Edits to a nanobody designed against a Chloroflexota DUF6922 domain-containing protein

Target, the DUF6922 domain-containing protein: MRDEASDAEIPISTCWLFPEYNFDLMTAEEFFPVIVERILNRGSWAEIRWLLNRYERERIAAWVQRHGYRRLDKRALHYWCWMLGIQAVHKPPWEIESQAIQ

Starting nanobody binder, numbered sequentially along the chain: QVQLQESGGGLVQAGGSLRLSCAGSGRTSSIIGMAWFRQAPGKEREFVSSIPSGGGPTVYRDSVKGRFTIARDNAANAVYLQMNSLKPEDTAVYYCAAKLGMDSPPYWGQGTQVTVSS

Predicted structure:
Amino acid sequence: MRDEASDAEIPISTCWLFPEYNFDLMTAEEFFPVIVERILNRGSWAEIRWLLNRYERERIAAWVQRHGYRRLDKRALHYWCWMLGIQAVHKPPWEIESQAIQ
Amino acid sequence: QVQLQESGGGLVQAGGSLRLSCAGSGRTSSIIGMAWFRQAPGKEREFVSSIPSGGGPTVYRDSVKGRFTIARDNAANAVYLQMNSLKPEDTAVYYCAAKLGMDSPPYWGQGTQVTVSS
């Protein structure tokens, strides 16, 4: 049986984060990369709670490790690395000496 | 400054439970998040669980999800880790950590030993 959350599959409060997409046609499964990026950068605690409940921590952490250096604001990157238990993120080769993630 | 004091470690049989406590003192109102880490002999310190200040969601290492629960008691300025269904691989020194700023290194407690015998 399908979840009755078709309008709540992605919280309606996040629609302003996705101006380039038709929000009514977005799905949580197909849009994982952009959803995680926008909510980790700008989401409320409620939207972040939804994110962490909808996806496995490991999947979110893997995305942050691969893409967070480029896609997250510096403050968001440092915060979510701490909160998700991530020790190292992928960096472009030309920026290795200028970045230290704690 | 923040000082952290862990307690509640000990020896327990596999399948058993322990509750770890972390009492904070000092500038605890400035804490933005707290976490539990653990370190087994000869291994690197690894993330166990975290809880943001102010009502955000808790996070768990996958291998402990469903077995461990992190909780904050604001009245006691304390964070707890309820550990159920313990396994020998959970044997480690458990550390409490607190983050005061997004770019600041965390403050660490002294650690408490948890030993799970099979």
């Amino acid at each position: 049986m399908r979840d009755e959350a078709s309008d709540a599959e992605i919280p309606i409060s996040t629609c302003w984060l996705f101006p380039e997409y038709n929000f009514d046609l977005m799905t949580a499964e197909e849009f994982f990369p952009v959803i995680v990026e926008r909510i980790l950068n700008r989401g409320s605690w409620a939207e972040i709670r939804w994110l962490l409940n909808r996806y496995e921590r490991e999947r979110i952490a893997a995305w942050v490790q691969r893409h967070g250096y480029r896609r997250l604001d510096k403050r968001a990157l440092h915060y979510w690395c701490w909160m998700l238990g991530i020790q190292a993120v992928h960096k472009p080769p030309w920026e290795i000496e200028s970045q230290a993630i704690q | 400054q923040v000082q952290l004091q862990e307690s509640g470690g000990g020896l327990v049989q596999a399948g058993g439970s322990l509750r770890l406590s972390c009492a904070g003192s000092g500038r605890t109102s400035s804490i933005i998040g707290m976490a539990w880490f653990r370190q087994a002999p000869g291994k690197e310190r690894e993330f166990v669980s975290s809880i943001p200040s102010g009502g955000g969601p808790t996070v768990y290492r996958d291998s402990v999800k469903g077995r461990f629960t992190i909780a904050r008691d604001n009245a006691a300025n304390a964070v707890y880790l309820q550990m159920n269904s313990l396994k020998p691989e959970d044997t480690a020194v458990y550390y409490c950590a607190a983050k005061l700023g997004m770019d600041s290194p965390p403050y660490w407690g002294q650690g408490t030993q948890v030993t799970v015998s099979s």

All structures and binding outcomes here were predicted by computation, and none was measured in an assay.

Trial 1. With G55D and G56D, the binder was predicted to bind about as avidly as the baseline, the starting design. In CDR2, the G55 backbone had hydrogen-bonded to target R49, while G56 had only grazed target W45 and R49. Aspartate could in principle pair with that arginine, but the variant could not be placed reliably on the target, so its contacts were unknown. Neither edit was kept.

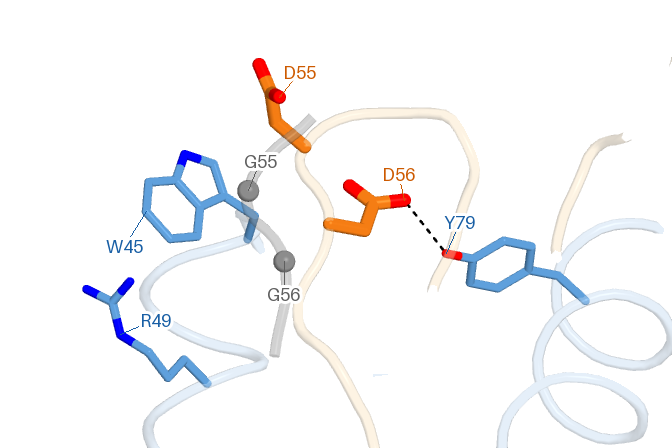
G55D and G56D with target W45, R49 and Y79, showing old side chains in gray, new ones in orange and target residues in blue. These views use one predicted model apiece and draw its polar contacts as dashes; the description keeps to bonds found in a majority of the models.

Trial 2. For I51D with K99R, the computed verdict was worsened binding. Binder I51 in CDR2 had made marginal contact with target M83, and K99 in CDR3 had rested against target W82. The variant's binding geometry was uncertain. A charge replacing hydrophobic I51 may have been costly, but the edits were not separated, and both were dropped.

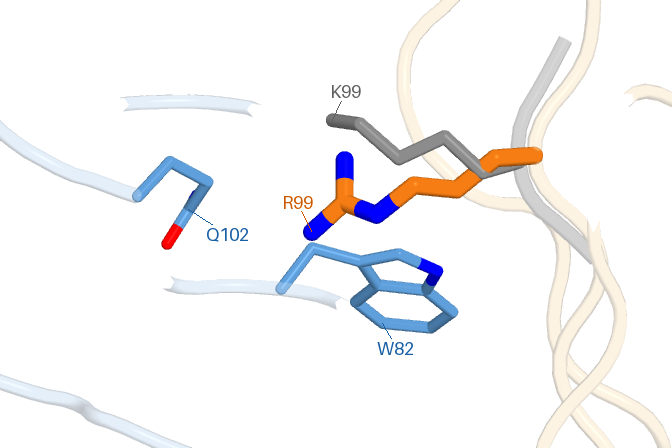
K99R near target W82 and Q102, with the variant overlaid on the earlier pose.

Trial 3. As for P57Y with M102D, the binder ended up binding worse in the prediction. P57 in CDR2 had lain against target I48, R49 and L52, and M102 in CDR3 against target R75 and Y79. No dependable pose emerged. Tyrosine may have been too bulky, or aspartate a poor substitute for methionine beside an aromatic ring. The baseline stood.

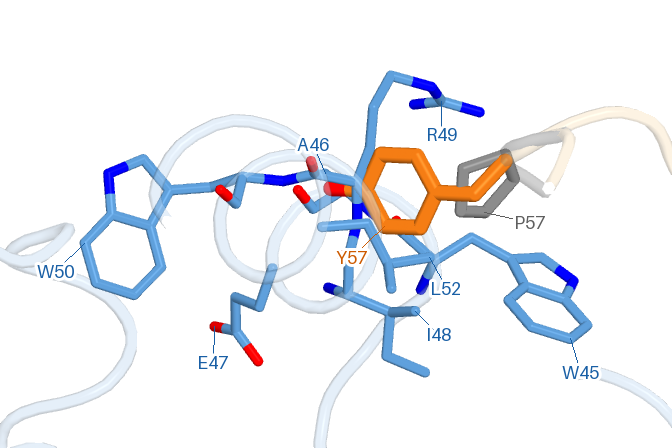
P57Y near target I48, R49 and L52, with the variant overlaid on the earlier pose.

Trial 4. The I32Y and P57A variant was predicted to lose affinity. I32 in CDR1 had contacted target Y79. Tyrosine added bulk there, while alanine offered less surface than proline to target I48, R49 and L52. Either could have mattered, but the modelled complex was too uncertain to tell, and neither was retained.

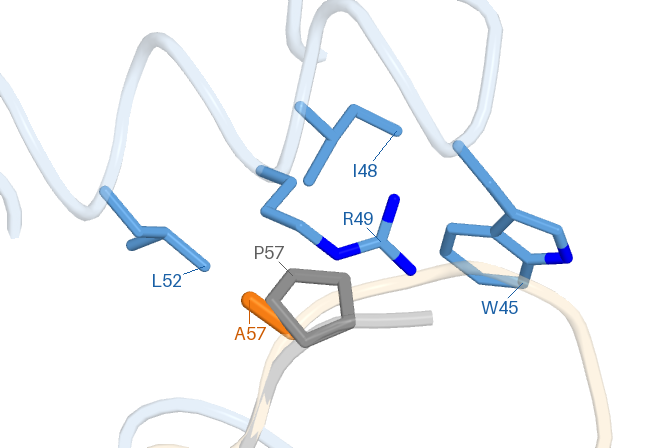
P57A near target W45, I48, R49 and L52, with the variant overlaid on the earlier pose.

Trial 5. In a word, predicted binding with V59R was worse. Binder V59 in CDR2 had sat against target R57 and L84. Although the variant had no trustworthy pose, a long cationic side chain plausibly suited neither the like charge of the arginine nor the nonpolar leucine. Valine was retained.

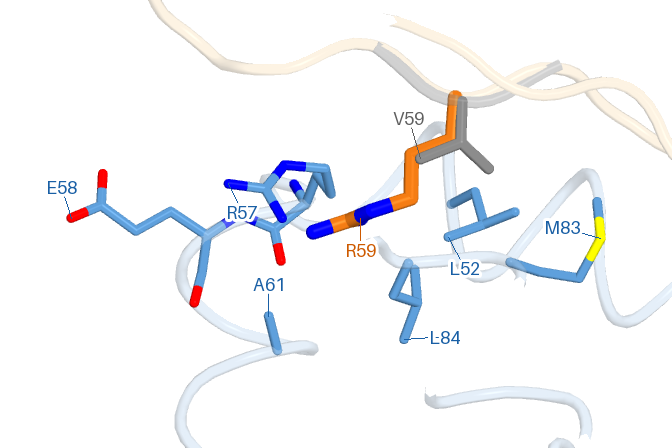
V59R near target R57, E58 and L84, with the variant overlaid on the earlier pose.

Trial 6. P52Y with P57L greatly strengthened predicted binding, and the pose shifted. Binder P52 in CDR2 had touched target W45 and M83, whereas tyrosine reached target I48, L52, Y79, W80 and M83. Binder L57 met target L52, R57 and L84, giving up the proline's contacts with target I48 and R49. Binder I32 and S53 gained target W45, and M102 gained target A76; framework F47 lost target M83 and L84, and V59 lost target R57. Fuller coverage of this hydrophobic surface probably helped, although neither edit could be credited alone. The pair became the baseline.

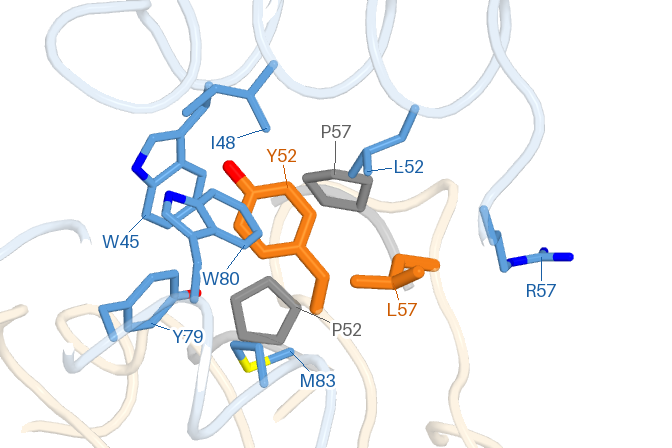
P52Y and P57L with target W45, I48, L52, R57, Y79, W80 and M83.

Trial 7. With K99W and M102Y, the binder was expected to bind far less avidly than the baseline. K99 had lain along target Y79 and W82, and M102 against target R75, A76 and Y79. The variant could not be positioned with confidence. Rigid rings may have fitted poorly where flexible chains had followed the target's surface. Both edits were discarded.

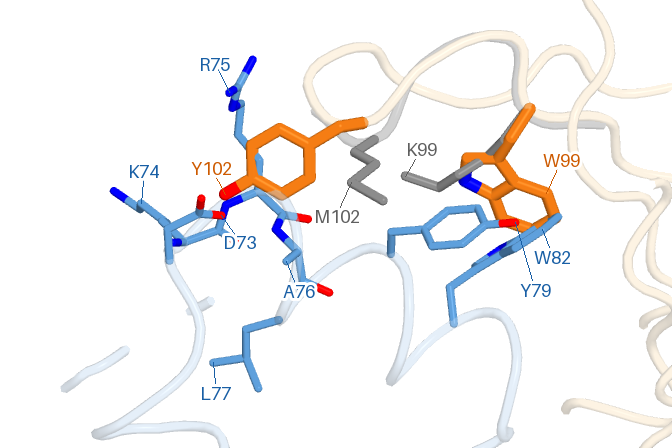
K99W and M102Y near target R75, A76, Y79 and W82, with the variant overlaid on the earlier pose.

Trial 8. The computed verdict on G54N was much worsened binding. The backbone of G54 in CDR2 had hydrogen-bonded to target R49, which asparagine only brushed. Binder Y52 gained target W45 but lost target L52 and W80, and S53 lost target W45. A new salt bridge from binder K65 to target E58 did not compensate. Glycine may have allowed a loop conformation that seated its neighbours, and it was retained.

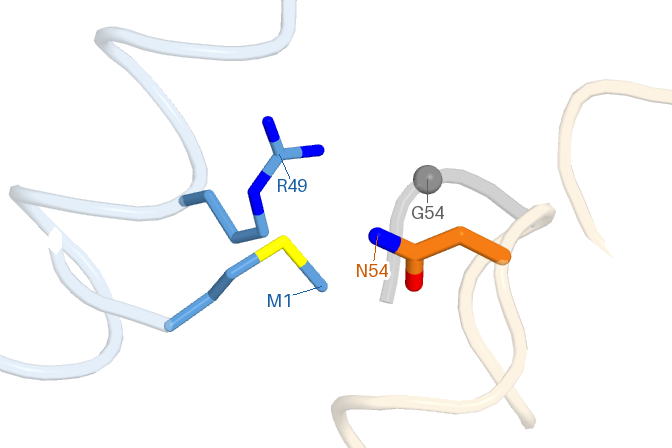
G54N with target M1 and R49, with the old binder overlaid on the new pose.

Trial 9. As for I31R with L57G, predicted binding ended up far worse. I31 in CDR1 had scarcely reached target W45, but binder L57 had nestled against target L52, R57 and L84. Removing that leucine side chain was a plausible cause, though the pose was uncertain and the added arginine could also have contributed. The baseline was unchanged.

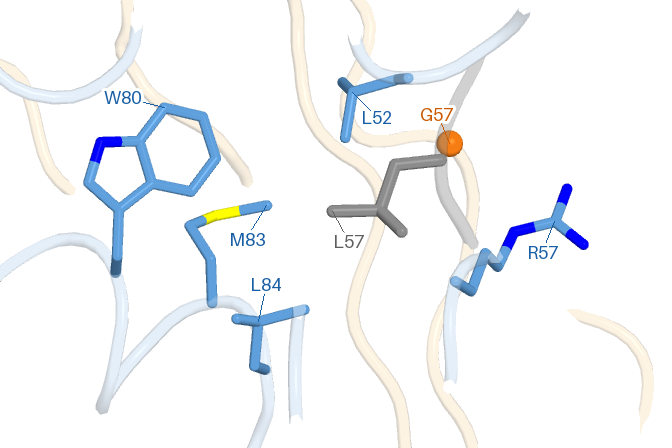
L57G near target L52, R57 and L84, with the variant overlaid on the earlier pose.

Trial 10. The G55D variant was predicted to lose much affinity. Binder G55 had lightly touched target R49 and L52, while aspartate lay against R49 and formed a salt bridge with it. Binder K65 also paired with target E58, and Y52 gained target W45. However, binder Y52 lost target Y79, S53 lost target W45, and L57 lost target L84. The charge pairs apparently did not repay the disturbed packing, a cost that may have depended on the pose adopted after trial 1. The edit was rejected.

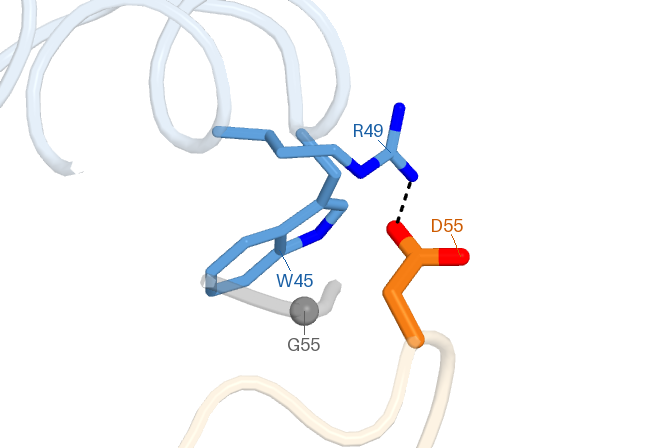
G55D with target W45 and R49.

Trial 11. For M34T with I51M, the prediction was, in a word, better. Before and after, binder position 34 in CDR1 only skimmed target W82, and position 51 only skimmed target M83. The new contacts arose in CDR3, where A97 met target W82 and M102 met target W80. The effect was probably indirect, perhaps through the way the loops settled. Both edits entered the baseline.

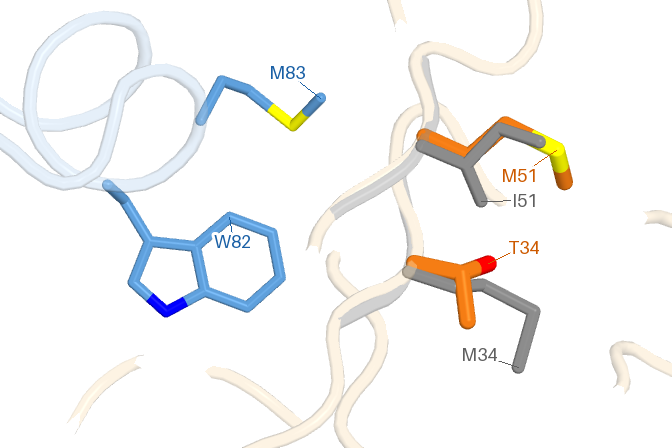
M34T and I51M with target W82 and M83.

Trial 12. The reversion M51I left predicted binding essentially unchanged. Either side chain made only glancing contact with target M83, and binder A97 lost target W82 at no evident cost. This suggested that M34T had supplied most of the preceding gain. The baseline kept M51.

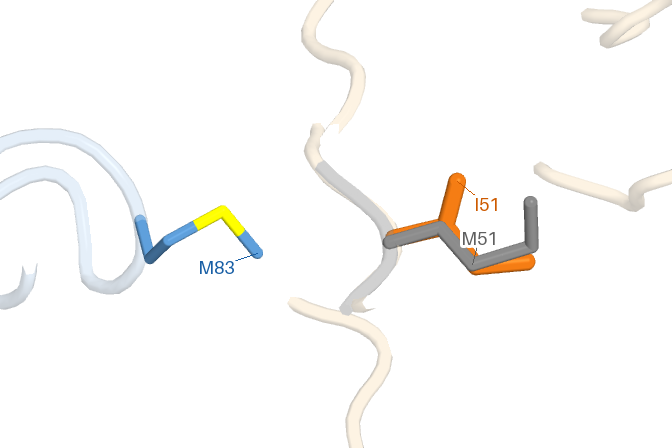
M51I with target M83.

Trial 13. With G55D and M102L, the binder was expected to bind far less avidly than the baseline. G55 had been at the fringe of target R49, while M102 had spanned target R75, A76, Y79 and W80. No reliable pose was obtained. Branched leucine might have fitted less well than methionine, but G55D alone had been costly in trial 10, so M102L could not be judged. Neither was kept.

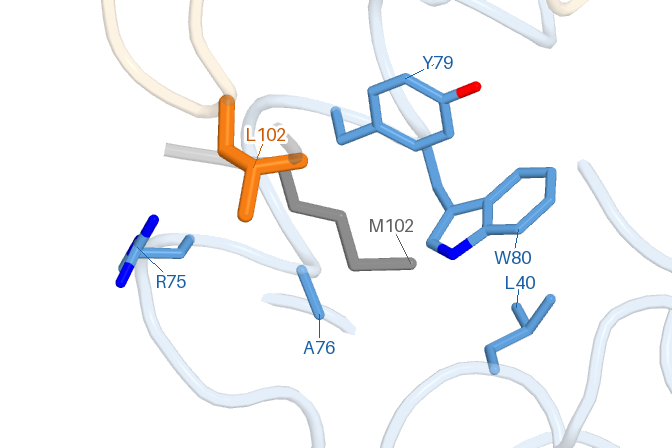
M102L with target L40, R75, A76, Y79 and W80.

Trial 14. The computed verdict on Y52G was sharply worsened binding. Tyrosine had contacted target I48, L52, Y79 and W80, whereas glycine hardly reached even target M83. Binder L57 gained target W80 and M83 but lost target R57. Binder S53 lost target W45, G54 lost its hydrogen bond to target R49, and D62 came near the like-charged target E58. Emptying a hydrophobic site probably unsettled CDR2, and the edit was dropped.

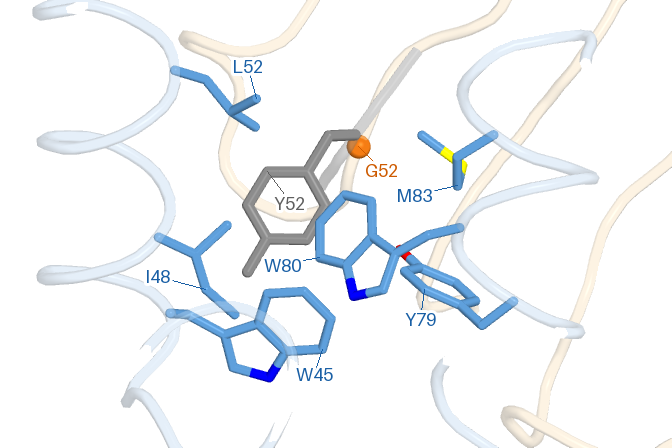
Y52G with target W45, I48, L52, Y79, W80 and M83.

Trial 15. As for Y52L, the binder ended up with better predicted binding. Leucine exchanged the tyrosine's contacts with target I48, L52, Y79 and W80 for target W45 and M83. Binder M102 gained target W45 as S53 lost it. Taken with the glycine result, this suggested that the site needed hydrophobic bulk, but that fit mattered more than an aromatic ring's reach. Y52L was carried forward.

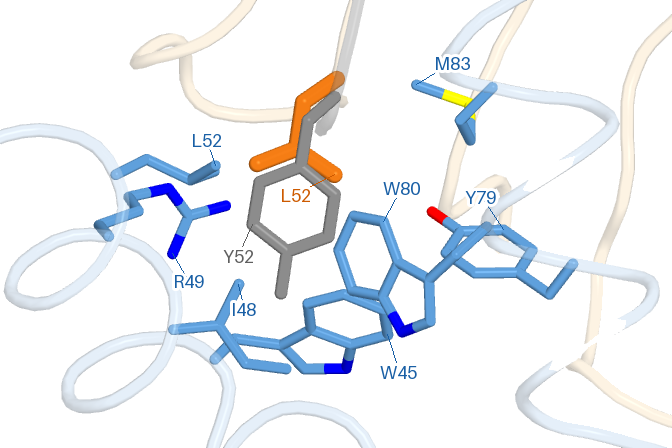
Y52L with target W45, I48, L52, Y79, W80 and M83.

Trial 16. The I32L and G55S variant was predicted to lose much affinity. Leucine preserved the packing of binder I32 against target W45 and Y79, but not its backbone hydrogen bond to Y79. Serine pressed against target R49, which glycine had only grazed, and binder L57 lost target L84, as it had with G55D alone. Either the missing bond or a displaced CDR2 could have been responsible. Neither edit was kept.

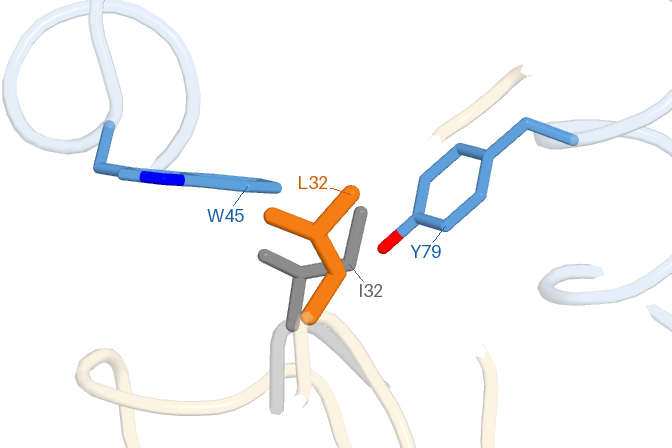
I32L and G55S with target W45 and Y79.

The best design overall came from trial 15 and differed from the start by M34T, I51M, P52L and P57L. It was predicted to bind far better than the start, with a confidently modelled interface.

Final sequence: QVQLQESGGGLVQAGGSLRLSCAGSGRTSSIIGTAWFRQAPGKEREFVSSMLSGGGLTVYRDSVKGRFTIARDNAANAVYLQMNSLKPEDTAVYYCAAKLGMDSPPYWGQGTQVTVSS

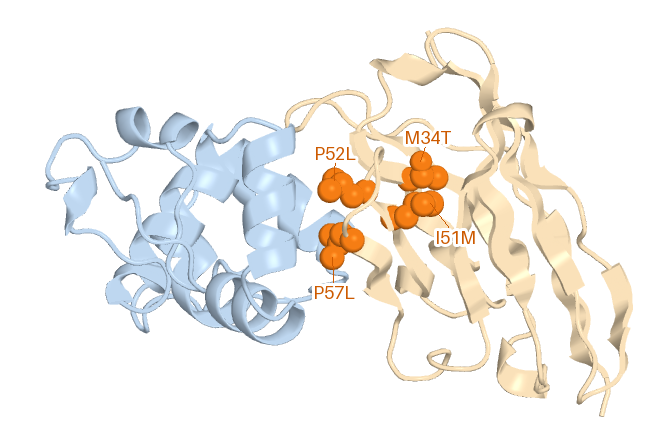
The final complex, with the target in pale blue, the binder in pale orange and side chains that differ from the start as orange spheres.

The predictions favored close hydrophobic packing on the target's helices. In CDR2, they favored leucine at binder position 52, against target W45 and M83, and at 57, against target L52, R57 and L84. Binder V59 also covered target L84, while S50 and the T58 backbone hydrogen-bonded to the target M83 backbone and target R57, respectively. Binder I32 met target W45 and Y79, and A35, F37 and P106 gathered around target W82. In CDR3, the favored designs kept flexible chains: K99 along target Y79 and W82, and M102 across target W45, R75, A76, Y79 and W80. Threonine at binder position 34 appeared to help indirectly, and 51 accepted methionine or isoleucine.

The predictions disfavored stripping the side chain from binder position 52, placing arginine at 59, and replacing G54 or, in the later pose, G55. Glycine at 57 and aromatic rings at 99 and 102 also fared poorly, though only in paired edits. Added salt bridges did not make up for disturbed hydrophobic packing.